Side-chain changes in a nanobody against a Salinispora H-type lectin domain

The target is an H-type lectin domain-containing protein from Salinispora.

Target sequence: MTHWQSGMYITPARLGERESDEVAVSFVDLTSHTQVVTFAAPFAAPPHVSTQIVSGSGAAARWESRPINISTTGFTLFLYRGDGSVSPSTWTDVPVQWIAVL

Starting nanobody, numbered sequentially along the chain: EVQLVESGGGLVQAGGSLRLFCAASGFTFDNDVVAWLRQAPGKRREWVAYIIGASDTIYADSVRDRFTISRDNAKNTVSLQMNSLKPEDTAIYFCAARRIPTSSDESPGGDFEHWGQGTQVTVSS

This is the structural model for those sequences.
């Protein structure tokens, strides 16, 4: 871990150590959903990824998110009902946030 | 033609164990979402376990720490080890699979593309 001091700038190597974004997810009548997420710049090794469905209400209320197939270039976003249901849902621009950290 | 065939169901006493198998033909488990689902009489179907890609697993809360889903690529099978069985686990168990998209322009996965016929599990008290 690098010790930060006043006047230091983030180097390209440190910038490449993390990336985050938000994707708007839409689908019709699905019981689960998979979607490819591609990093803007590749990591030197597969990063640790965390995902969060931002909406706490409506169509997304009982759904969970998980990153799978994490690689240096991206991951697959997997969305599913956390309550065991297979009742289909329709999403319109539901925000899912993610962060990737080397 | 793709077929999924479940086996290993039967009658077992509460507290017992059972192992289900899902064998695929015309289809190789490699980059898929594979699920075990169940449907008890008079109830809606529910998923109980996913195995996704090589080794990612997800369990429903009702079976967490009791059931284990696993993959055997040499036999082209997915299995469900069910321990500490309860009468509430009585159901027809189905294996289902769908491919994981490899690019953003593929249709994101909806419903499962392939289903088995189901195998009965009955847990007596």
């Amino acid at each position: 871990m690098t010790h930060w001091q006043s006047g230091m700038y983030i180097t390209p190597a440190r910038l490449g150590e993390r990336e985050s974004d938000e994707v708007a997810v839409s689908f019709v009548d699905l019981t689960s959903h998979t979607q490819v997420v591609t990093f803007a710049a590749p990591f030197a090794a597969p990063p640790h990824v965390s995902t969060q469905i931002v909406s706490g209400s409506g169509a997304a209320a009982r759904w969970e998110s998980r990153p799978i197939n994490i690689s240096t270039t991206g991951f697959t976003l997997f969305l599913y009902r956390g309550d065991g249901s297979v009742s289909p849902s329709t999403w319109t621009d539901v925000p899912v946030q993610w962060i990737a950290v080397l | 033609e793709v077929q999924l065939v479940e086996s290993g169901g039967g009658l077992v006493q509460a507290g017992g164990s059972l192992r289900l198998f899902c064998a695929a033909s015309g289809f190789t488990f490699d980059n898929d979402v594979v699920a075990w689902l169940r449907q008890a009489p008079g109830k809606r179907r529910e998923w109980v376990a996913y195995i996704i890609g090589a080794s990612d697993t997800i369990y429903a809360d009702s079976v967490r720490d009791r059931f284990t889903i696993s993959r055997d690529n040499a036999k082209n099978t997915v299995s469900l080890q069910m321990n500490s069985l309860k009468p509430e686990d009585t159901a027809i168990y189905f294996c289902a699979a769908r491919r994981i998209p490899t690019s953003s322009d593929e249709s994101p996965g909806g419903d499962f593309e392939h289903w088995g016929q189901g195998t009965q599990v009955t847990v007596s008290s």

Every structure and every gain or loss in binding described here comes from computation, and none from measurement.

Trial 1 combines Val33Trp in the binder's CDR1 with Pro101Tyr in CDR3, and the result is a far poorer predicted binder than the start. Val33 originally rests against target Phe78, and Pro101 against target Thr34. The variant cannot be placed reliably on the target. Large rings may not fit these spaces, though neither change can be blamed alone.

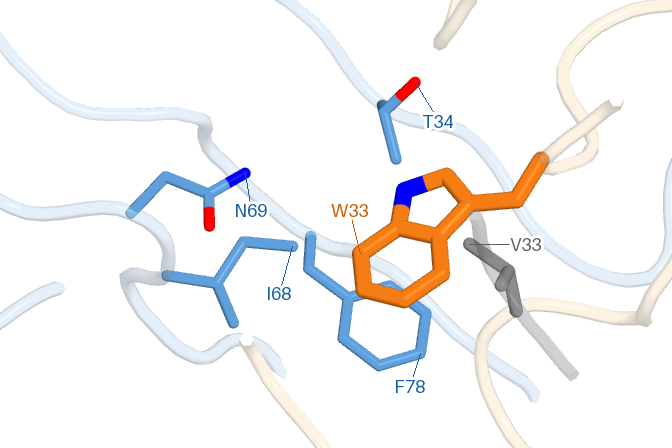
Val33Trp is shown with the old side chain in gray, the new one in orange, and target Thr34, Ile68, Asn69 and Phe78 in blue. Each close-up shows one of several predicted models, with close polar atoms joined by dashes; only those that persist from model to model count as bonds in the text.

Trial 2 makes Gly53His in CDR2, which is expected to hurt. Glycine only grazes target Asn69, whereas histidine lies against it. Nearby, binder Asp56 trades target Ile68 for a salt bridge with Arg66, and binder Tyr50 and Ile100 gain packing. These contacts do not explain the decline. The start remains the incumbent.

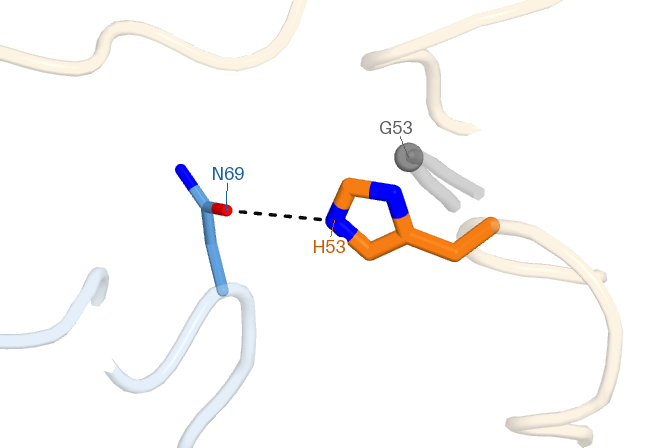
Gly53His is shown beside target Asn69.

Trial 3 pairs Tyr50Ser with Ile58Arg in CDR2, and the modelled interaction gets much weaker. Both original residues contact target Phe78, and Ile58 also meets target Arg66 and Tyr80. No dependable binding geometry emerges. Plausibly, serine leaves Phe78 uncovered while arginine brings a like charge toward Arg66.

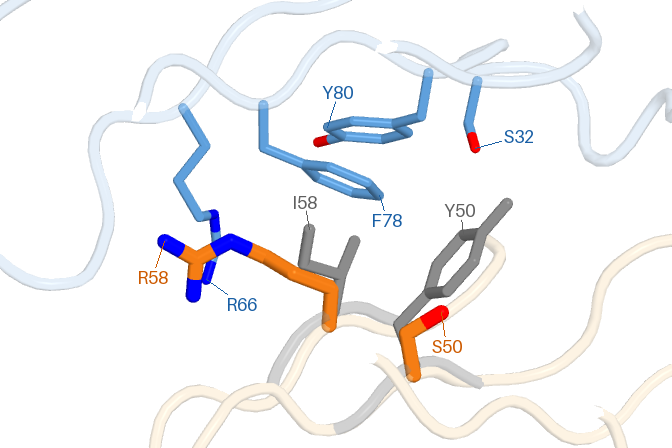
Tyr50Ser and Ile58Arg are overlaid on the earlier pose, with target Ser32, Arg66, Phe78 and Tyr80.

Trial 4, Ser104Asp in CDR3, leaves predicted binding about the same. Serine only brushes target Val36; aspartate sits against it and hydrogen bonds to target Thr38. Binder Pro101 meanwhile loses target Thr34, which may cancel the gain. The change is not kept.

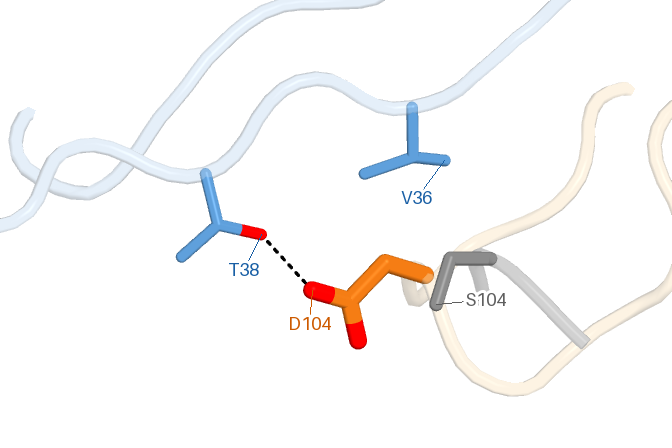
Ser104Asp is shown with target Val36 and Thr38.

Trial 5 joins Ala54Glu in CDR2 to Pro108Ala in CDR3, and the variant is superior by the score. Position 54 has no lasting target contact before or after, and Ala108 gives up most of proline's contact with target His33. Binder Tyr50 gains target Tyr80, binder Ile100 gains target Ile68, and binder Asp56 leaves Ile68 for a salt bridge with target Arg66. The same shifts accompany a decline in trial 2, so they are not a sufficient explanation. Both changes enter the incumbent.

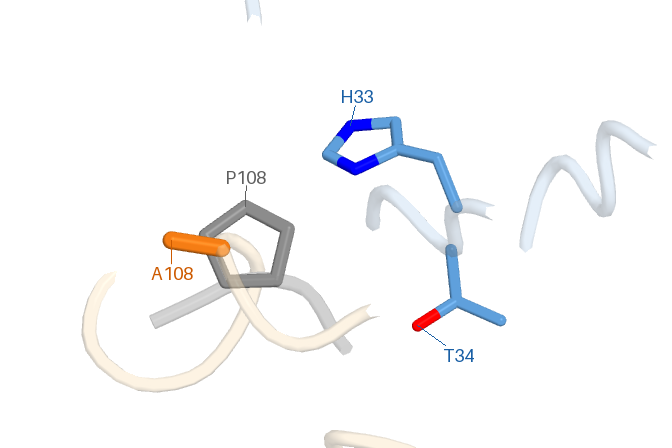
Pro108Ala is shown with target His33 and Thr34.

Trial 6, Ile100His in CDR3, is predicted to destabilize the complex greatly. Isoleucine lies against target Ile68 and Thr76, while the histidine variant has no trustworthy placement. This patch probably suits a branched hydrocarbon better than a polar ring.

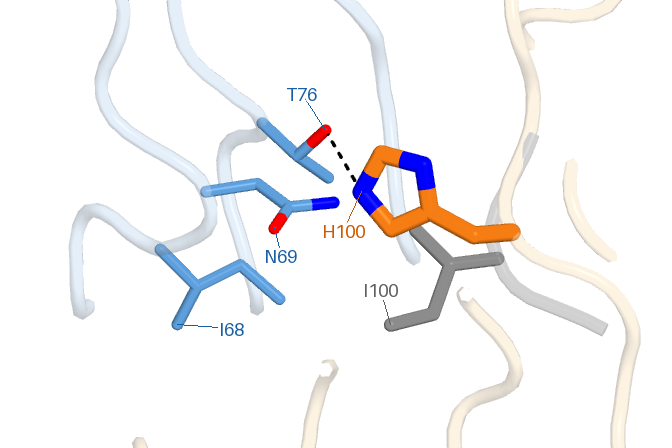
Ile100His is shown with target Ile68, Asn69 and Thr76.

Trial 7 makes Tyr50Thr, which is far inferior by the score. In the incumbent, tyrosine spans target Phe78 and Tyr80; with threonine, the binding arrangement becomes uncertain. This isolated change suggests that a short polar side chain cannot replace the ring, a reading that also fits the serine of trial 3.

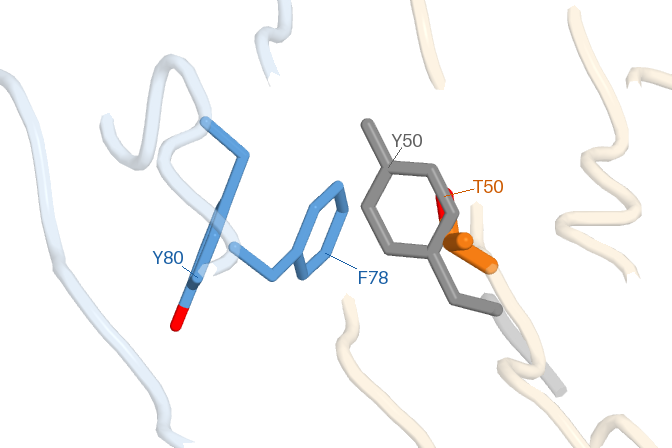
Tyr50Thr is shown with target Phe78 and Tyr80.

Trial 8 introduces Val33Met, and the modelled interaction gets stronger. Both side chains contact target Phe78. Binder Asn31 loses its hydrogen bond to target Asn69 and binder Tyr50 loses target Tyr80, so the contacts offer no clear reason for the gain. Flexible methionine may fill a space that the rigid tryptophan of trial 1 cannot enter. Met33 is carried forward.

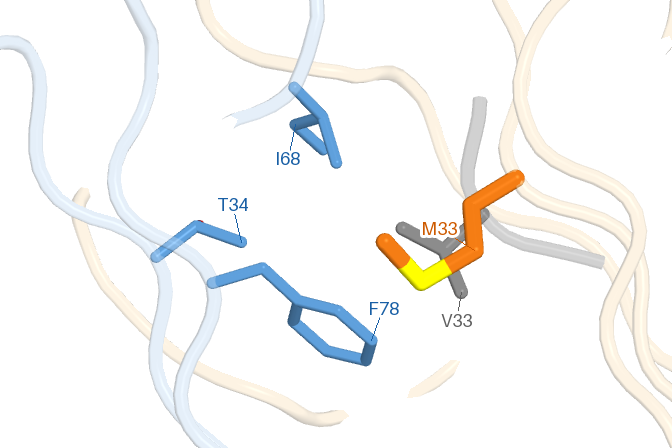
Val33Met is shown with target Thr34, Ile68 and Phe78.

Trial 9 brings Asp56Ala and Thr57Arg into CDR2, a pair expected to hurt badly. The salt bridge from Asp56 to target Arg66 disappears, as does the faint contact of Thr57 with it, and neither replacement engages the target steadily. Binder Trp47 gains packing with target Arg81, but removing a negative charge and adding a positive one near Arg66 probably costs more.

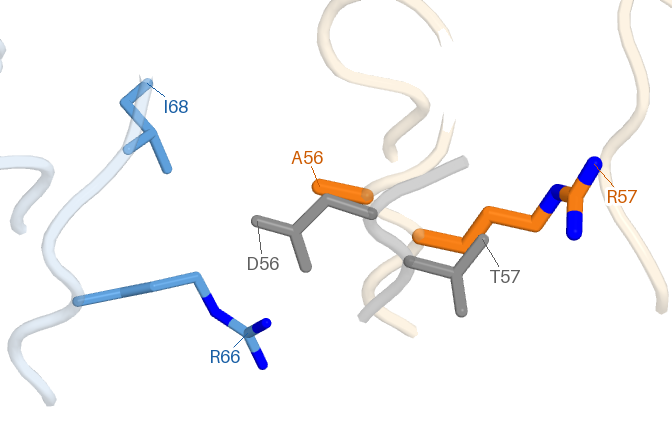
Asp56Ala and Thr57Arg are shown with target Arg66 and Ile68.

Trial 10 combines Tyr50Ser with Thr57Glu and yields a much poorer predicted binder. In the incumbent, Tyr50 covers target Phe78 and Thr57 skims target Arg66; the variant settles into no reliable position. Glutamate might seem suited to the arginine, but the missing ring probably dominates, since every replacement of Tyr50 so far accompanies a steep decline.

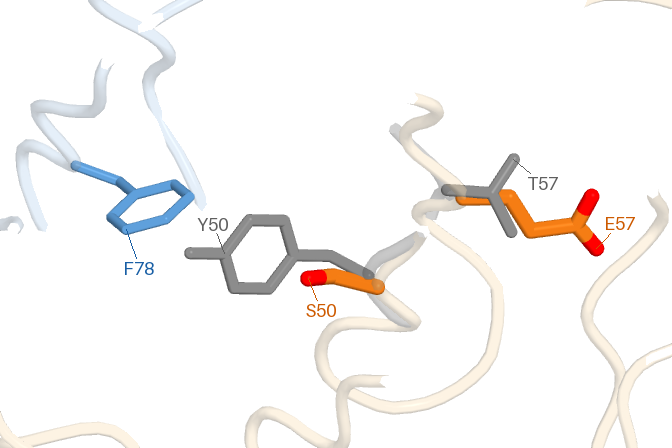
Tyr50Ser and Thr57Glu are overlaid on the earlier pose, with target Phe78.

Trial 11 makes Met33Val, Ser55Gly, Arg98Tyr and Ala108Pro, which together are predicted to stabilize the complex. In CDR3, Arg98 hydrogen bonds to target Thr34, whereas Tyr98 packs against that residue and hydrogen bonds to target Ser32. A ring with a hydroxyl plausibly suits these small polar neighbours. Pro108 recovers its contact with target His33, Val33 still meets target Phe78, and position 55 in CDR2 remains without a steady partner.

Elsewhere, binder Asn31 and the Glu54 backbone gain hydrogen bonds to target Asn69, and binder Asp56 regains target Ile68, while binder Trp47, Ile100 and Pro101 give up some contact. No single change can take the credit, and all four pass into the incumbent.

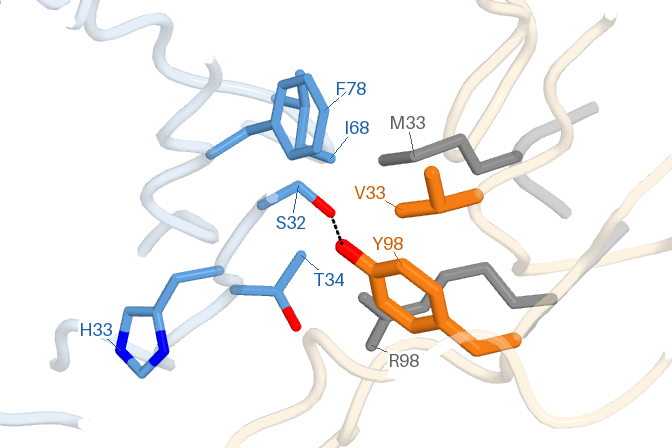
Arg98Tyr and Met33Val are shown with target Ser32, His33, Thr34, Ile68 and Phe78.

Trial 12 is Ile58Tyr, and the modelled interaction gets far weaker. Tyrosine touches the same target residues as isoleucine: Arg66, Phe78 and Tyr80. Its surroundings shift, however. Binder Val33 loses target Phe78, framework Trp47 loses its backbone hydrogen bond with target Gly84, and binder Glu46 replaces Arg45 against target Val86. New contacts with target Thr31 apparently do not compensate. The larger ring may push the binder out of register.

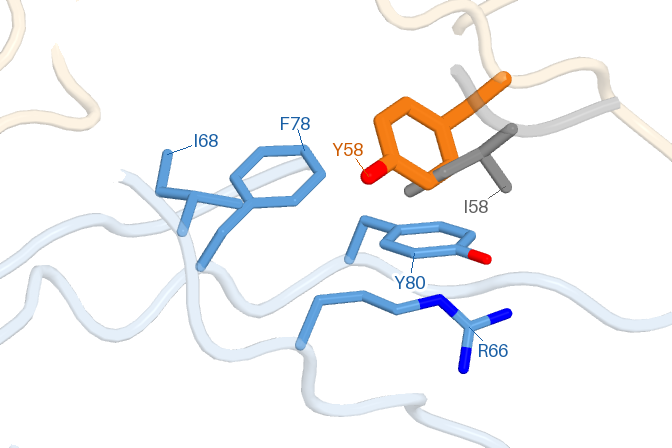
Ile58Tyr is shown with target Arg66, Ile68, Phe78 and Tyr80.

Trial 13 places Asp32Ser and Val34Thr in the binder's CDR1, giving a better predicted binder. Neither position contacts the target consistently in either form, and binder Ile100 loses contact with target Thr34, so the interface does not explain the gain. An effect on loop shape is possible. Both changes join the incumbent.

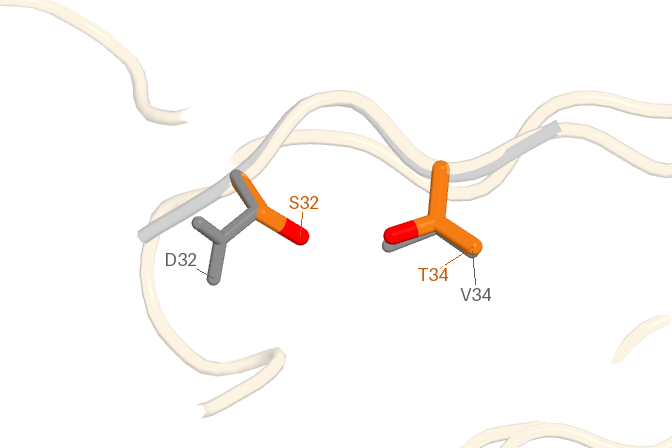
The binder's Asp32Ser and Val34Thr are shown, with no target residue near enough to draw.

Trial 14 couples Asn31Leu in CDR1 with Thr57Ser, and the variant is greatly inferior by the score. Leucine cannot reproduce the side-chain hydrogen bond to target Asn69 and hardly reaches it. The backbone hydrogen bond from position 57 to target Arg66 also goes. These polar losses probably outweigh the return of binder Pro101 to target Thr34, though their shares cannot be separated.

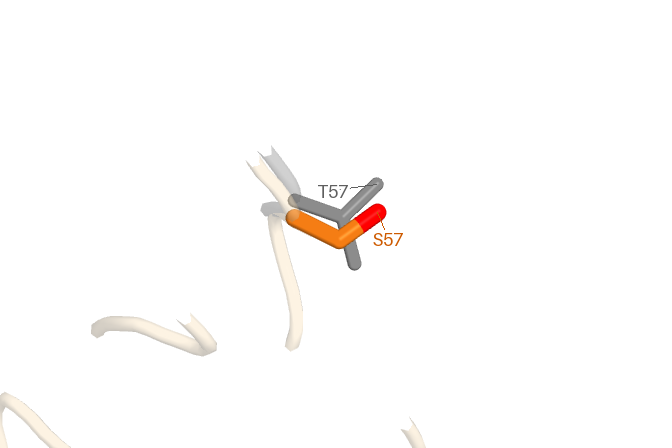
Thr57Ser is shown, with no target residue near enough to draw.

Trial 15, Ile58Trp with Gly110Asp in CDR3, is predicted to destabilize the complex severely. Ile58 fits among target Arg66, Phe78 and Tyr80, and the Gly110 backbone hydrogen bonds to target Ser32. The variant has no convincing bound arrangement. Crowding at position 58 would agree with trial 12, and a side chain at 110 may also distort the loop.

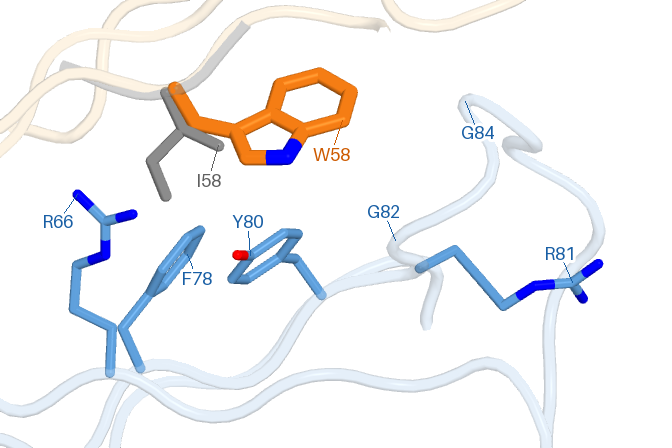
Ile58Trp is overlaid on the earlier pose, among target residues including Arg66, Phe78 and Tyr80.

Trial 16 makes Ile52Trp, Asp56Trp, Ile58Tyr and Gly110Gln, a set expected to hurt greatly. In the incumbent, Ile52 and Asp56 lie against target Ile68, Ile52 and Ile58 against target Phe78, and Gly110 bonds to target Ser32. The variant's position on the target is unresolved. Three large rings probably overfill the CDR2 face, although losing glycine may contribute.

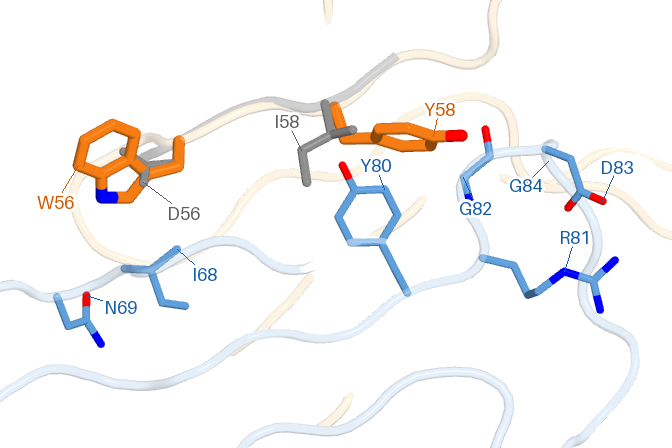
Ile58Tyr and Asp56Trp are overlaid on the earlier pose, among target residues including Ile68, Asn69, Tyr80 and Arg81.

The best design overall is the incumbent from trial 13, a far better predicted binder than the start, with a confidently modelled interface. It carries Asp32Ser, Val34Thr, Ala54Glu, Ser55Gly and Arg98Tyr; positions 33 and 108 are back to their starting residues.

Final sequence: EVQLVESGGGLVQAGGSLRLFCAASGFTFDNSVTAWLRQAPGKRREWVAYIIGEGDTIYADSVRDRFTISRDNAKNTVSLQMNSLKPEDTAIYFCAAYRIPTSSDESPGGDFEHWGQGTQVTVSS

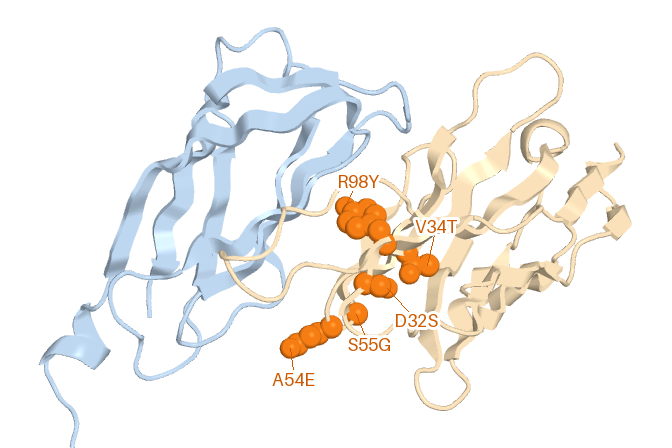
The whole final complex is shown with the target in pale blue, the binder in pale orange, and side chains that differ from the start as orange spheres.

Against this target, the predictions favor close but uncrowded packing over its Ile68, Thr76, Phe78 and Tyr80. On the binder, that means an aromatic ring at 50, branched hydrocarbons at 52, 58 and 100, and a moderate nonpolar residue at 33, where methionine beats valine in the direct comparison. Framework Trp47 and Arg45 extend the interface along the target's stretch from Tyr80 to Val86.

Around this core, the favored design keeps hydrogen bonds from binder Asn31 to target Asn69 and from the Thr57 backbone to target Arg66, with acidic Asp56 alongside. In CDR3, Tyr98, Pro108 and the backbones of Gly109 and Gly110 engage target Ser32 through Thr34. The predictions argue against short polar residues at 50, large rings at 58 and histidine at 100. Less directly, because the changes come in combinations, they also disfavor added bulk at 33, 52 and 110, leucine at 31, and positive charge near target Arg66.